The target is a gamma-glutamylcyclotransferase AIG2-like domain-containing protein from Methylophilus.

Target sequence: MSDLLFVYGTLRKGNHNAMARYLAENAEFITEGWFQGRMFHITYYPGVITSESDSDRVYGEIYRLHDPVTMLNVLDDYEECAQQHIQPAEYKRSYVSINAINGKRYDTVWIYLYQWSVEDKAQIKSGDFMQQRPLN

Starting nanobody, numbered sequentially: EVQLLESGGGLVQPGGSLRLSCAASGRTISIFIMAWFRQAPGKERELVSEIFRNGTTYYADSVKGRFTISRDNSKNTLYLQMNSLKPEDTAVYYCNAEGSIRYGDPDYWGQGTLVTVSS

The predicted pose of the binder on its target:
Amino acid sequence: MSDLLFVYGTLRKGNHNAMARYLAENAEFITEGWFQGRMFHITYYPGVITSESDSDRVYGEIYRLHDPVTMLNVLDDYEECAQQHIQPAEYKRSYVSINAINGKRYDTVWIYLYQWSVEDKAQIKSGDFMQQRPLN
Amino acid sequence: EVQLLESGGGLVQPGGSLRLSCAASGRTISIFIMAWFRQAPGKERELVSEIFRNGTTYYADSVKGRFTISRDNSKNTLYLQMNSLKPEDTAVYYCNAEGSIRYGDPDYWGQGTLVTVSS
Repeated sequence: MSDLLFVYGTLRKGNHNAMARYLAENAEFITEGWFQGRMFHITYYPGVITSESDSDRVYGEIYRLHDPVTMLNVLDDYEECAQQHIQPAEYKRSYVSINAINGKRYDTVWIYLYQWSVEDKAQIKSGDFMQQRPLN
Repeated sequence: EVQLLESGGGLVQPGGSLRLSCAASGRTISIFIMAWFRQAPGKERELVSEIFRNGTTYYADSVKGRFTISRDNSKNTLYLQMNSLKPEDTAVYYCNAEGSIRYGDPDYWGQGTLVTVSS
């Protein structure tokens, strides 16, 4: 099991919700990076999907989880994609490869990918959720 | 709507113990991330402890090993057991229920209960 997690939305640095605090206090920030994907406004939070276009980038942060089993169980419940939640869940936890800003590639990094239709959702063309709203 | 009411604060000597309660009404606390915050005079409010919906707990380093967060869903009540109290634990303690980002809910806060640890 990988101990690396990529976050692109409400869990990034500068957010003040309980899960962002939990991540900040129980994980080591590694680097900023991006993956080949598209980001959408869902409601108050974003969702991302993979893309075949090499010009499509989703920006975020890689963390090393100090206790990945415990932390991913908490995160799955928070993202409402654990077994007790409605299926198919809004998000699915998957592996992706991340390109760090320093050029290093990280393979086998956890991410929460959006599973529902994005047909009626506005794309965040920058791929960077933190540029789209003030930090809170 | 959720209403939170803290109780159990008071004056205690260093090394003593107190148990705080936060009685919730309106909605069950089992659906929230529940937390205790505290604010000492002249300082910013800080996180003390939290309990996630799946029961996983977190503690600030300053209280780890001395404080225990718990909840009783049948009484809709959150607890904070505080042992080996120190003067630096003196603060107003607040109960918090974190609103859902998914549904746009606000955070809910209690009025606070004062804890004074006096040498």

All structures and binding effects here are model predictions, and experiments might show something different.

What does R53→Y do to the starting design, our first template? R53, in the binder's CDR2, forms a salt bridge with target D77 and a hydrogen bond to its backbone.

Prediction: The design ranks far worse and has no reliable docked position. Tyrosine cannot pair charges with D77, so the lost salt bridge is a likely cause.

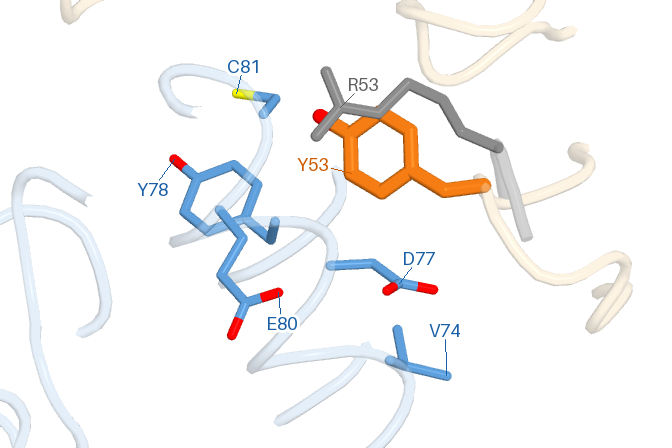
R53→Y near target V74, D77 and Y78, with the old side chain gray, the new one orange and target residues blue. These views use one predicted model apiece and draw its polar contacts as dashes; the text goes by what most predictions agree on, which may be fewer bonds.

How do R53→F, E98→A and I101→S fare together? Besides R53, these replace two CDR3 residues: E98 rests against target N17 and A18 and hydrogen-bonds to the A18 backbone, while I101 touches target T10, Y44 and Y45.

Prediction: The design underperforms badly in silico, and its placement is uncertain. It gives up both charges and a hydrophobic side chain, so no single mutation can be blamed.

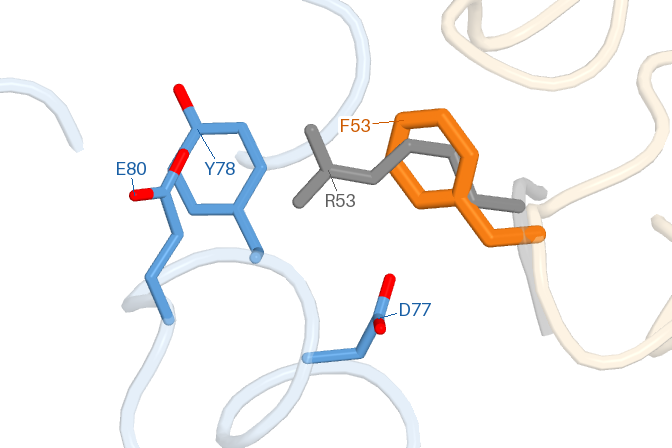
R53→F laid onto the template's pose, near target D77, Y78 and E80.

What about F52→Q, E98→Y and I101→E? In CDR2, F52 lies against M19, Y22 and V74 on the target's helices. E98 and I101 make the contacts just described.

Prediction: This combination ranks far worse, with no dependable binding mode. Polar replacements for F52 and I101 may suit their largely nonpolar surroundings poorly, although E98 changes too.

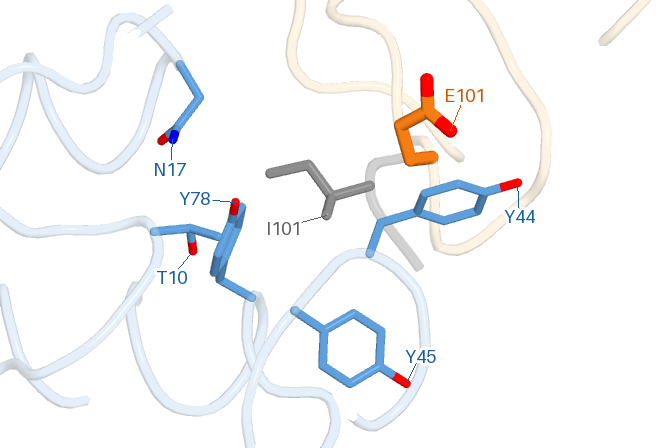
I101→E laid onto the template's pose, near target T10, Y44 and Y45.

How does the template respond to I33→P, N54→Y and I101→K? I33 in CDR1 touches target A18 and Y78, N54 in CDR2 touches target V74, and I101 sits by the target's Y44 and Y45.

Prediction: It ranks much worse and cannot be docked with confidence. Proline's rigid backbone, tyrosine's bulk or lysine's charge could each be responsible.

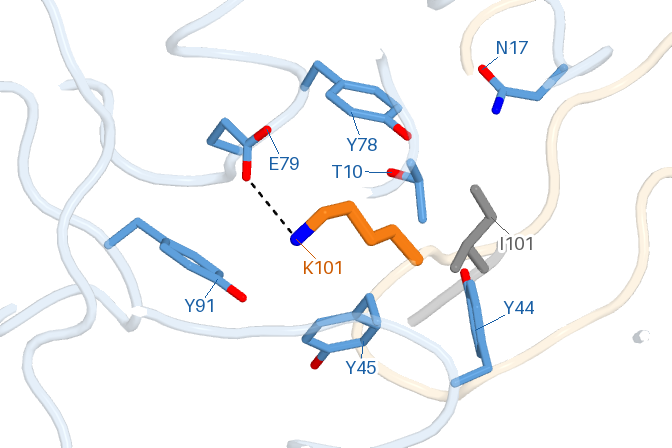
I101→K near target T10, Y44 and Y45.

What is the effect of T56→L? This CDR2 threonine leans on target V74.

Prediction: The design ranks worse. L56 reaches target Y22 as well as V74, and binder R102 adds a salt bridge with target E79 and contact with Y91. These gains do not explain the decline, so extra contacts alone are a poor guide.

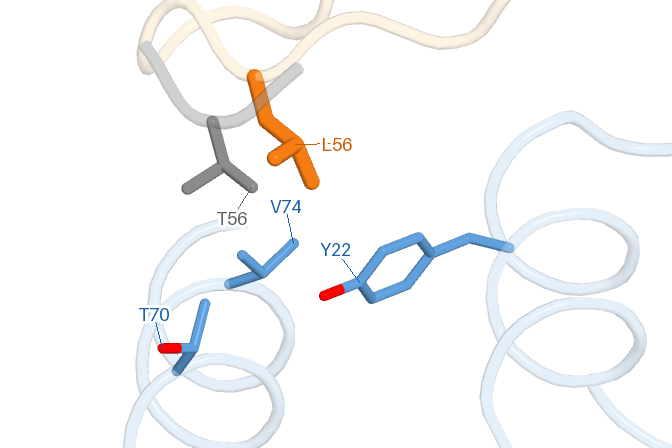
T56→L near target Y22, T70 and V74.

What follows from I33→T, R53→G and N54→T? The original residues meet target A18 and Y78, D77, and V74, respectively.

Prediction: The design falls far below the template in silico, with no trustworthy pose. Losing the D77 salt bridge fits the other R53 results, but the accompanying mutations may also contribute.

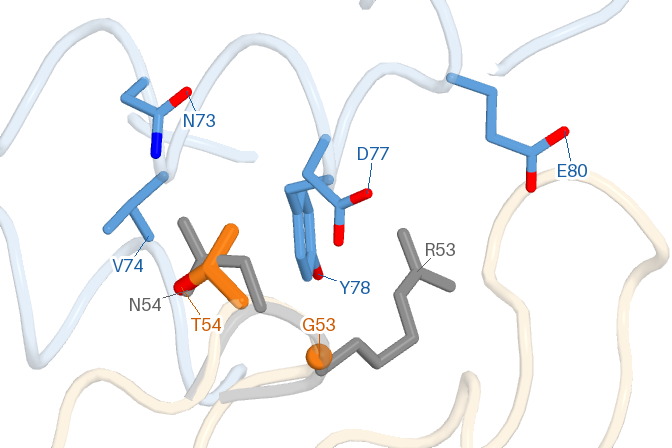
N54→T and R53→G near target V74, D77 and Y78.

What does P106→L change? This CDR3 proline makes no lasting contact with the target.

Prediction: The design ranks better and becomes the template. L106 also stays off the target, but other CDR3 contacts change. Binder S100 now touches target Y78 and hydrogen-bonds to E80, and the backbone of binder I101 hydrogen-bonds to target Y44. I101 loses target T10, and binder R102 loses its hydrogen bond to the target's E79 backbone. Removing proline's constraint may let the loop settle more favorably.

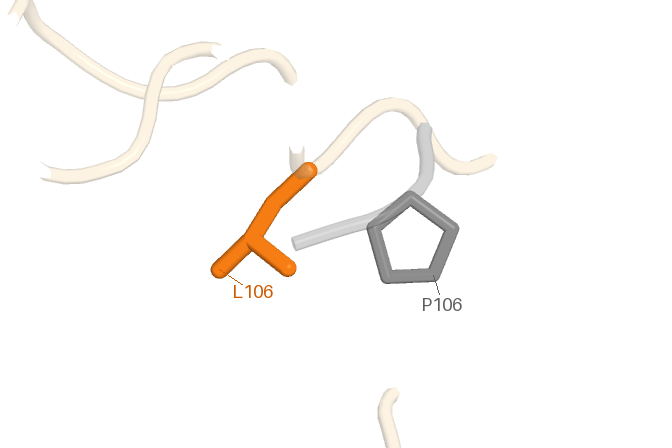
P106→L, with no target residue close enough to be drawn.

How do the CDR2 mutations E50→W, N54→Y and Y58→R perform? In this template, E50 lies near the like-charged target E25, and N54 only grazes target N73, V74 and D77. Y58 rests against target E25 and hydrogen-bonds to it.

Prediction: The design underperforms by a wide margin in silico, and its docking is unresolved. Tryptophan and tyrosine add considerable bulk, so crowding is possible, though the effects cannot be separated.

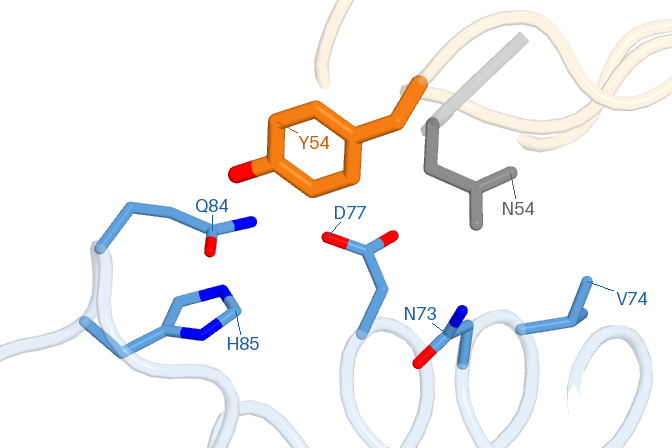
N54→Y laid onto the template's pose, near target N73, V74 and D77.

What happens with Y58→N alone? The tyrosine's partner is E25, on a target helix.

Prediction: The design outperforms the template in silico and replaces it. N58 keeps a hydrogen bond to target E25 and touches Y22, while binder L47 gains contact with target R21. The compact amide may let this side of the nanobody sit closer without giving up its polar partner.

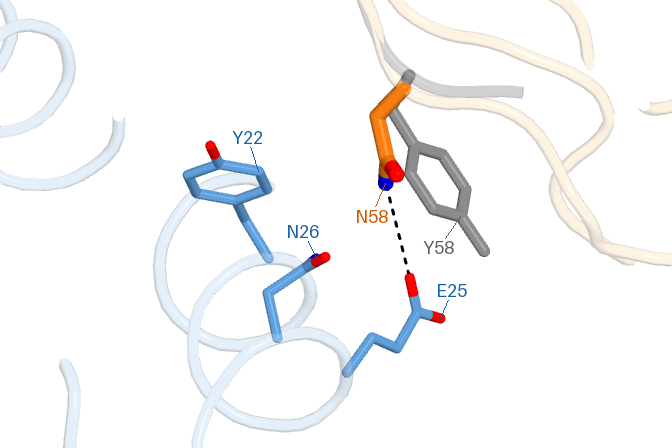
Y58→N near target Y22, E25 and N26.

What comes of G99→P, Y103→R and D105→E in CDR3? G99 only brushes target Y78, Y103 has marginal contact with target E80, and D105 has no regular partner.

Prediction: The design ranks better, and all these mutations carry forward. None of the new residues holds a steady target contact. Binder E50 gains contact with target A18 and R21, and binder F52 with A18. Meanwhile, binder R53, S100 and I101 lose close packing with target D77, Y78 and Y45, respectively. A change in loop shape is plausible, but the contacts offer no clear explanation.

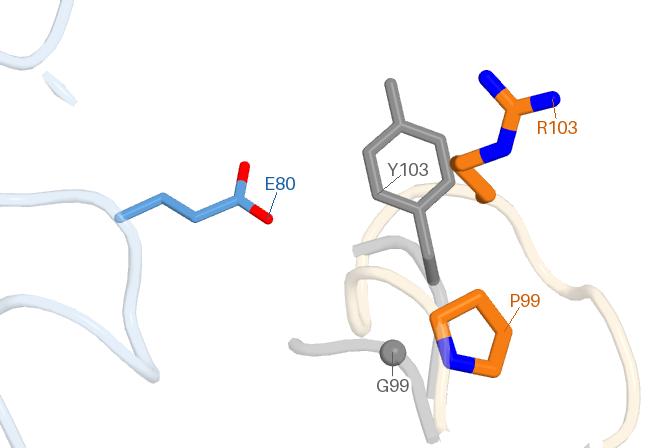
Y103→R and G99→P, shown with target E80.

How does the design do with N58→G, S100→Q and G104→P? N58 now touches target Y22 and E25 and hydrogen-bonds to N26. In CDR3, S100 hydrogen-bonds to target E80, and G104 skims target Y44.

Prediction: It ranks far worse, and the nanobody shifts on the target. G58 has no stable contact, Q100 hydrogen-bonds to target D77 and touches Y78, and P104 meets target Y44. Binder I33 trades target Y78 for M19, binder F37 loses target R21, and binder E50 approaches the like-charged target E25. The new contacts apparently fail to compensate for the disturbed ones.

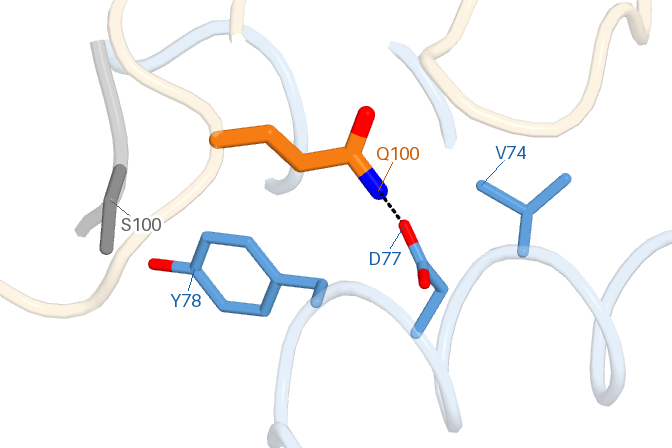
S100→Q near target V74, D77 and Y78, with the old binder laid onto the new pose.

What does E98→M do by itself? Here the glutamate lies against target N17 and A18 and hydrogen-bonds to the A18 backbone and to Y78.

Prediction: The design drops far down the ranking, with no well-defined pose. Methionine is similar in length but lacks the carboxylate, suggesting that hydrogen bonding matters here more than filling space.

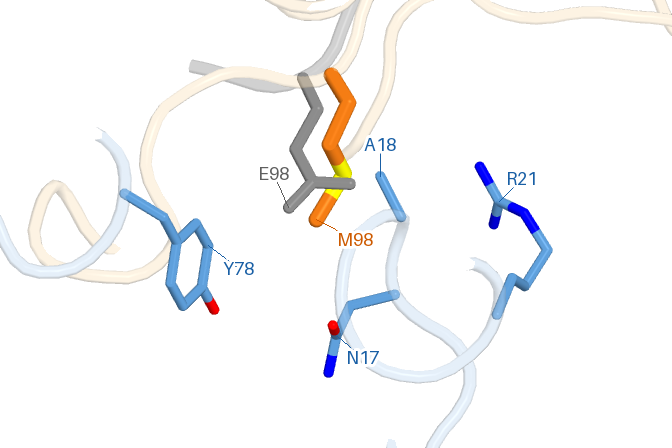
E98→M near target N17, A18 and Y78.

What is the result of F52→V? The phenylalanine sits among target A18, M19, Y22 and V74.

Prediction: The design ranks far worse and finds no convincing placement. Valine is hydrophobic too, but probably too short to span this patch as the ring does.

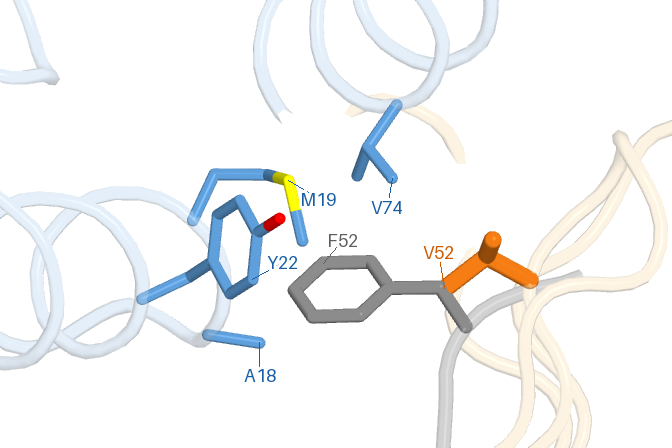
F52→V near target A18, M19, Y22 and V74.

What about I31→T with E50→V? I31 in CDR1 has no persistent target contact. E50 touches target A18 and R21 and forms a salt bridge with R21.

Prediction: The pair outperforms the template in silico and is kept. Neither new residue steadily touches the target. Binder N54 gains contact with target D77, and binder N58 exchanges packing against target E25 for a hydrogen bond. Binder T56 loses target Y22, and binder D61 no longer sits near the like-charged E25. Less repulsion around E25 may help, though neither mutation is tested alone. The R21 salt bridge appears dispensable.

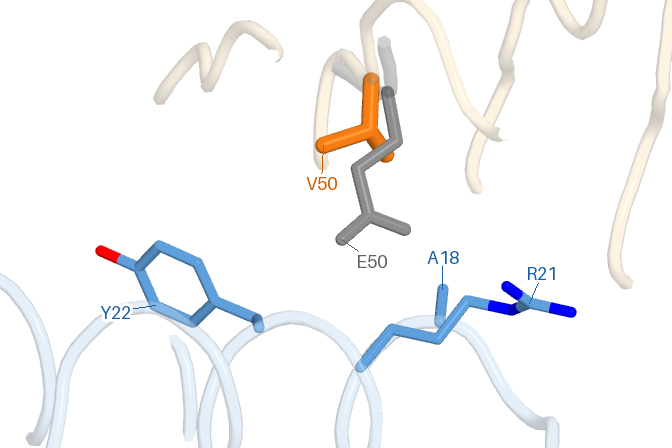
E50→V near target A18, R21 and Y22.

How does E98→F compare? In the current template, E98 touches target N17 and A18 and hydrogen-bonds to the A18 backbone.

Prediction: The design underperforms heavily in silico. F98 touches target N17 and Y78, but the hydrogen bond is gone. Binder I33 and F52 both lose target A18, and binder N54 loses target D77. As with methionine, nonpolar contact seems a poor substitute for the carboxylate's hydrogen bond.

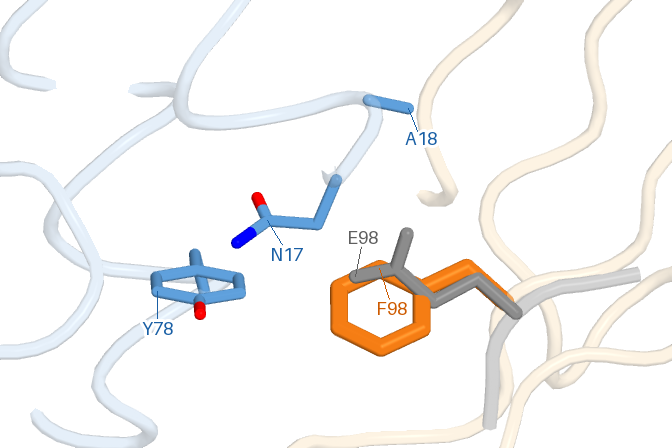
E98→F near target N17, A18 and Y78.

The best design overall carries I31→T, E50→V, Y58→N, G99→P, Y103→R, D105→E and P106→L. It ranks far better than the start, and its interface is predicted with confidence.

Final sequence: EVQLLESGGGLVQPGGSLRLSCAASGRTISTFIMAWFRQAPGKERELVSVIFRNGTTNYADSVKGRFTISRDNSKNTLYLQMNSLKPEDTAVYYCNAEPSIRRGELDYWGQGTLVTVSS

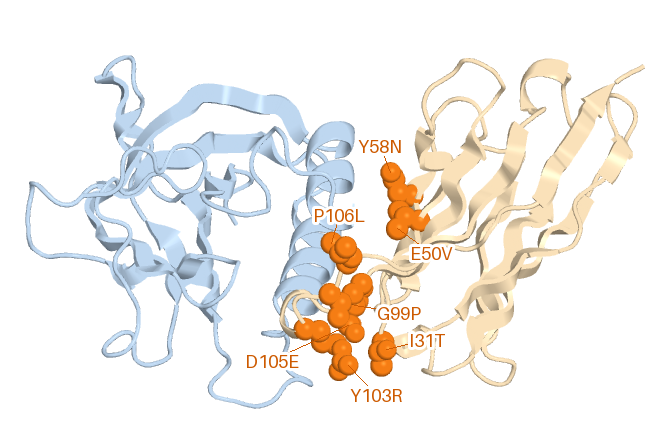
The final complex, with the target pale blue, the binder pale orange and side chains that differ from the start as orange spheres.

Against this target, the predictions favor a large aromatic residue at binder position 52, covering target A18, M19, Y22 and V74. They favor arginine at 53 to pair with target D77, and glutamate at 98 to hydrogen-bond to the target's A18 backbone. Single mutations support each of these choices. At 58, asparagine is preferred to tyrosine beside target Y22 and E25, and at 56, threonine is preferred to leucine beside target V74.

Other binder contacts are less directly tested. I33 and I101 provide hydrophobic surface against target Y78, and framework F37 meets target R21. S100 hydrogen-bonds to target E80, while R102 pairs with target E90 and touches Y91.

The predictions argue against shrinking F52, removing the charge of R53 or making position 98 nonpolar. With these anchors intact, they favor exploring residues that end up off the target, as with leucine at 106, where the predicted gain probably comes through the shape of CDR3.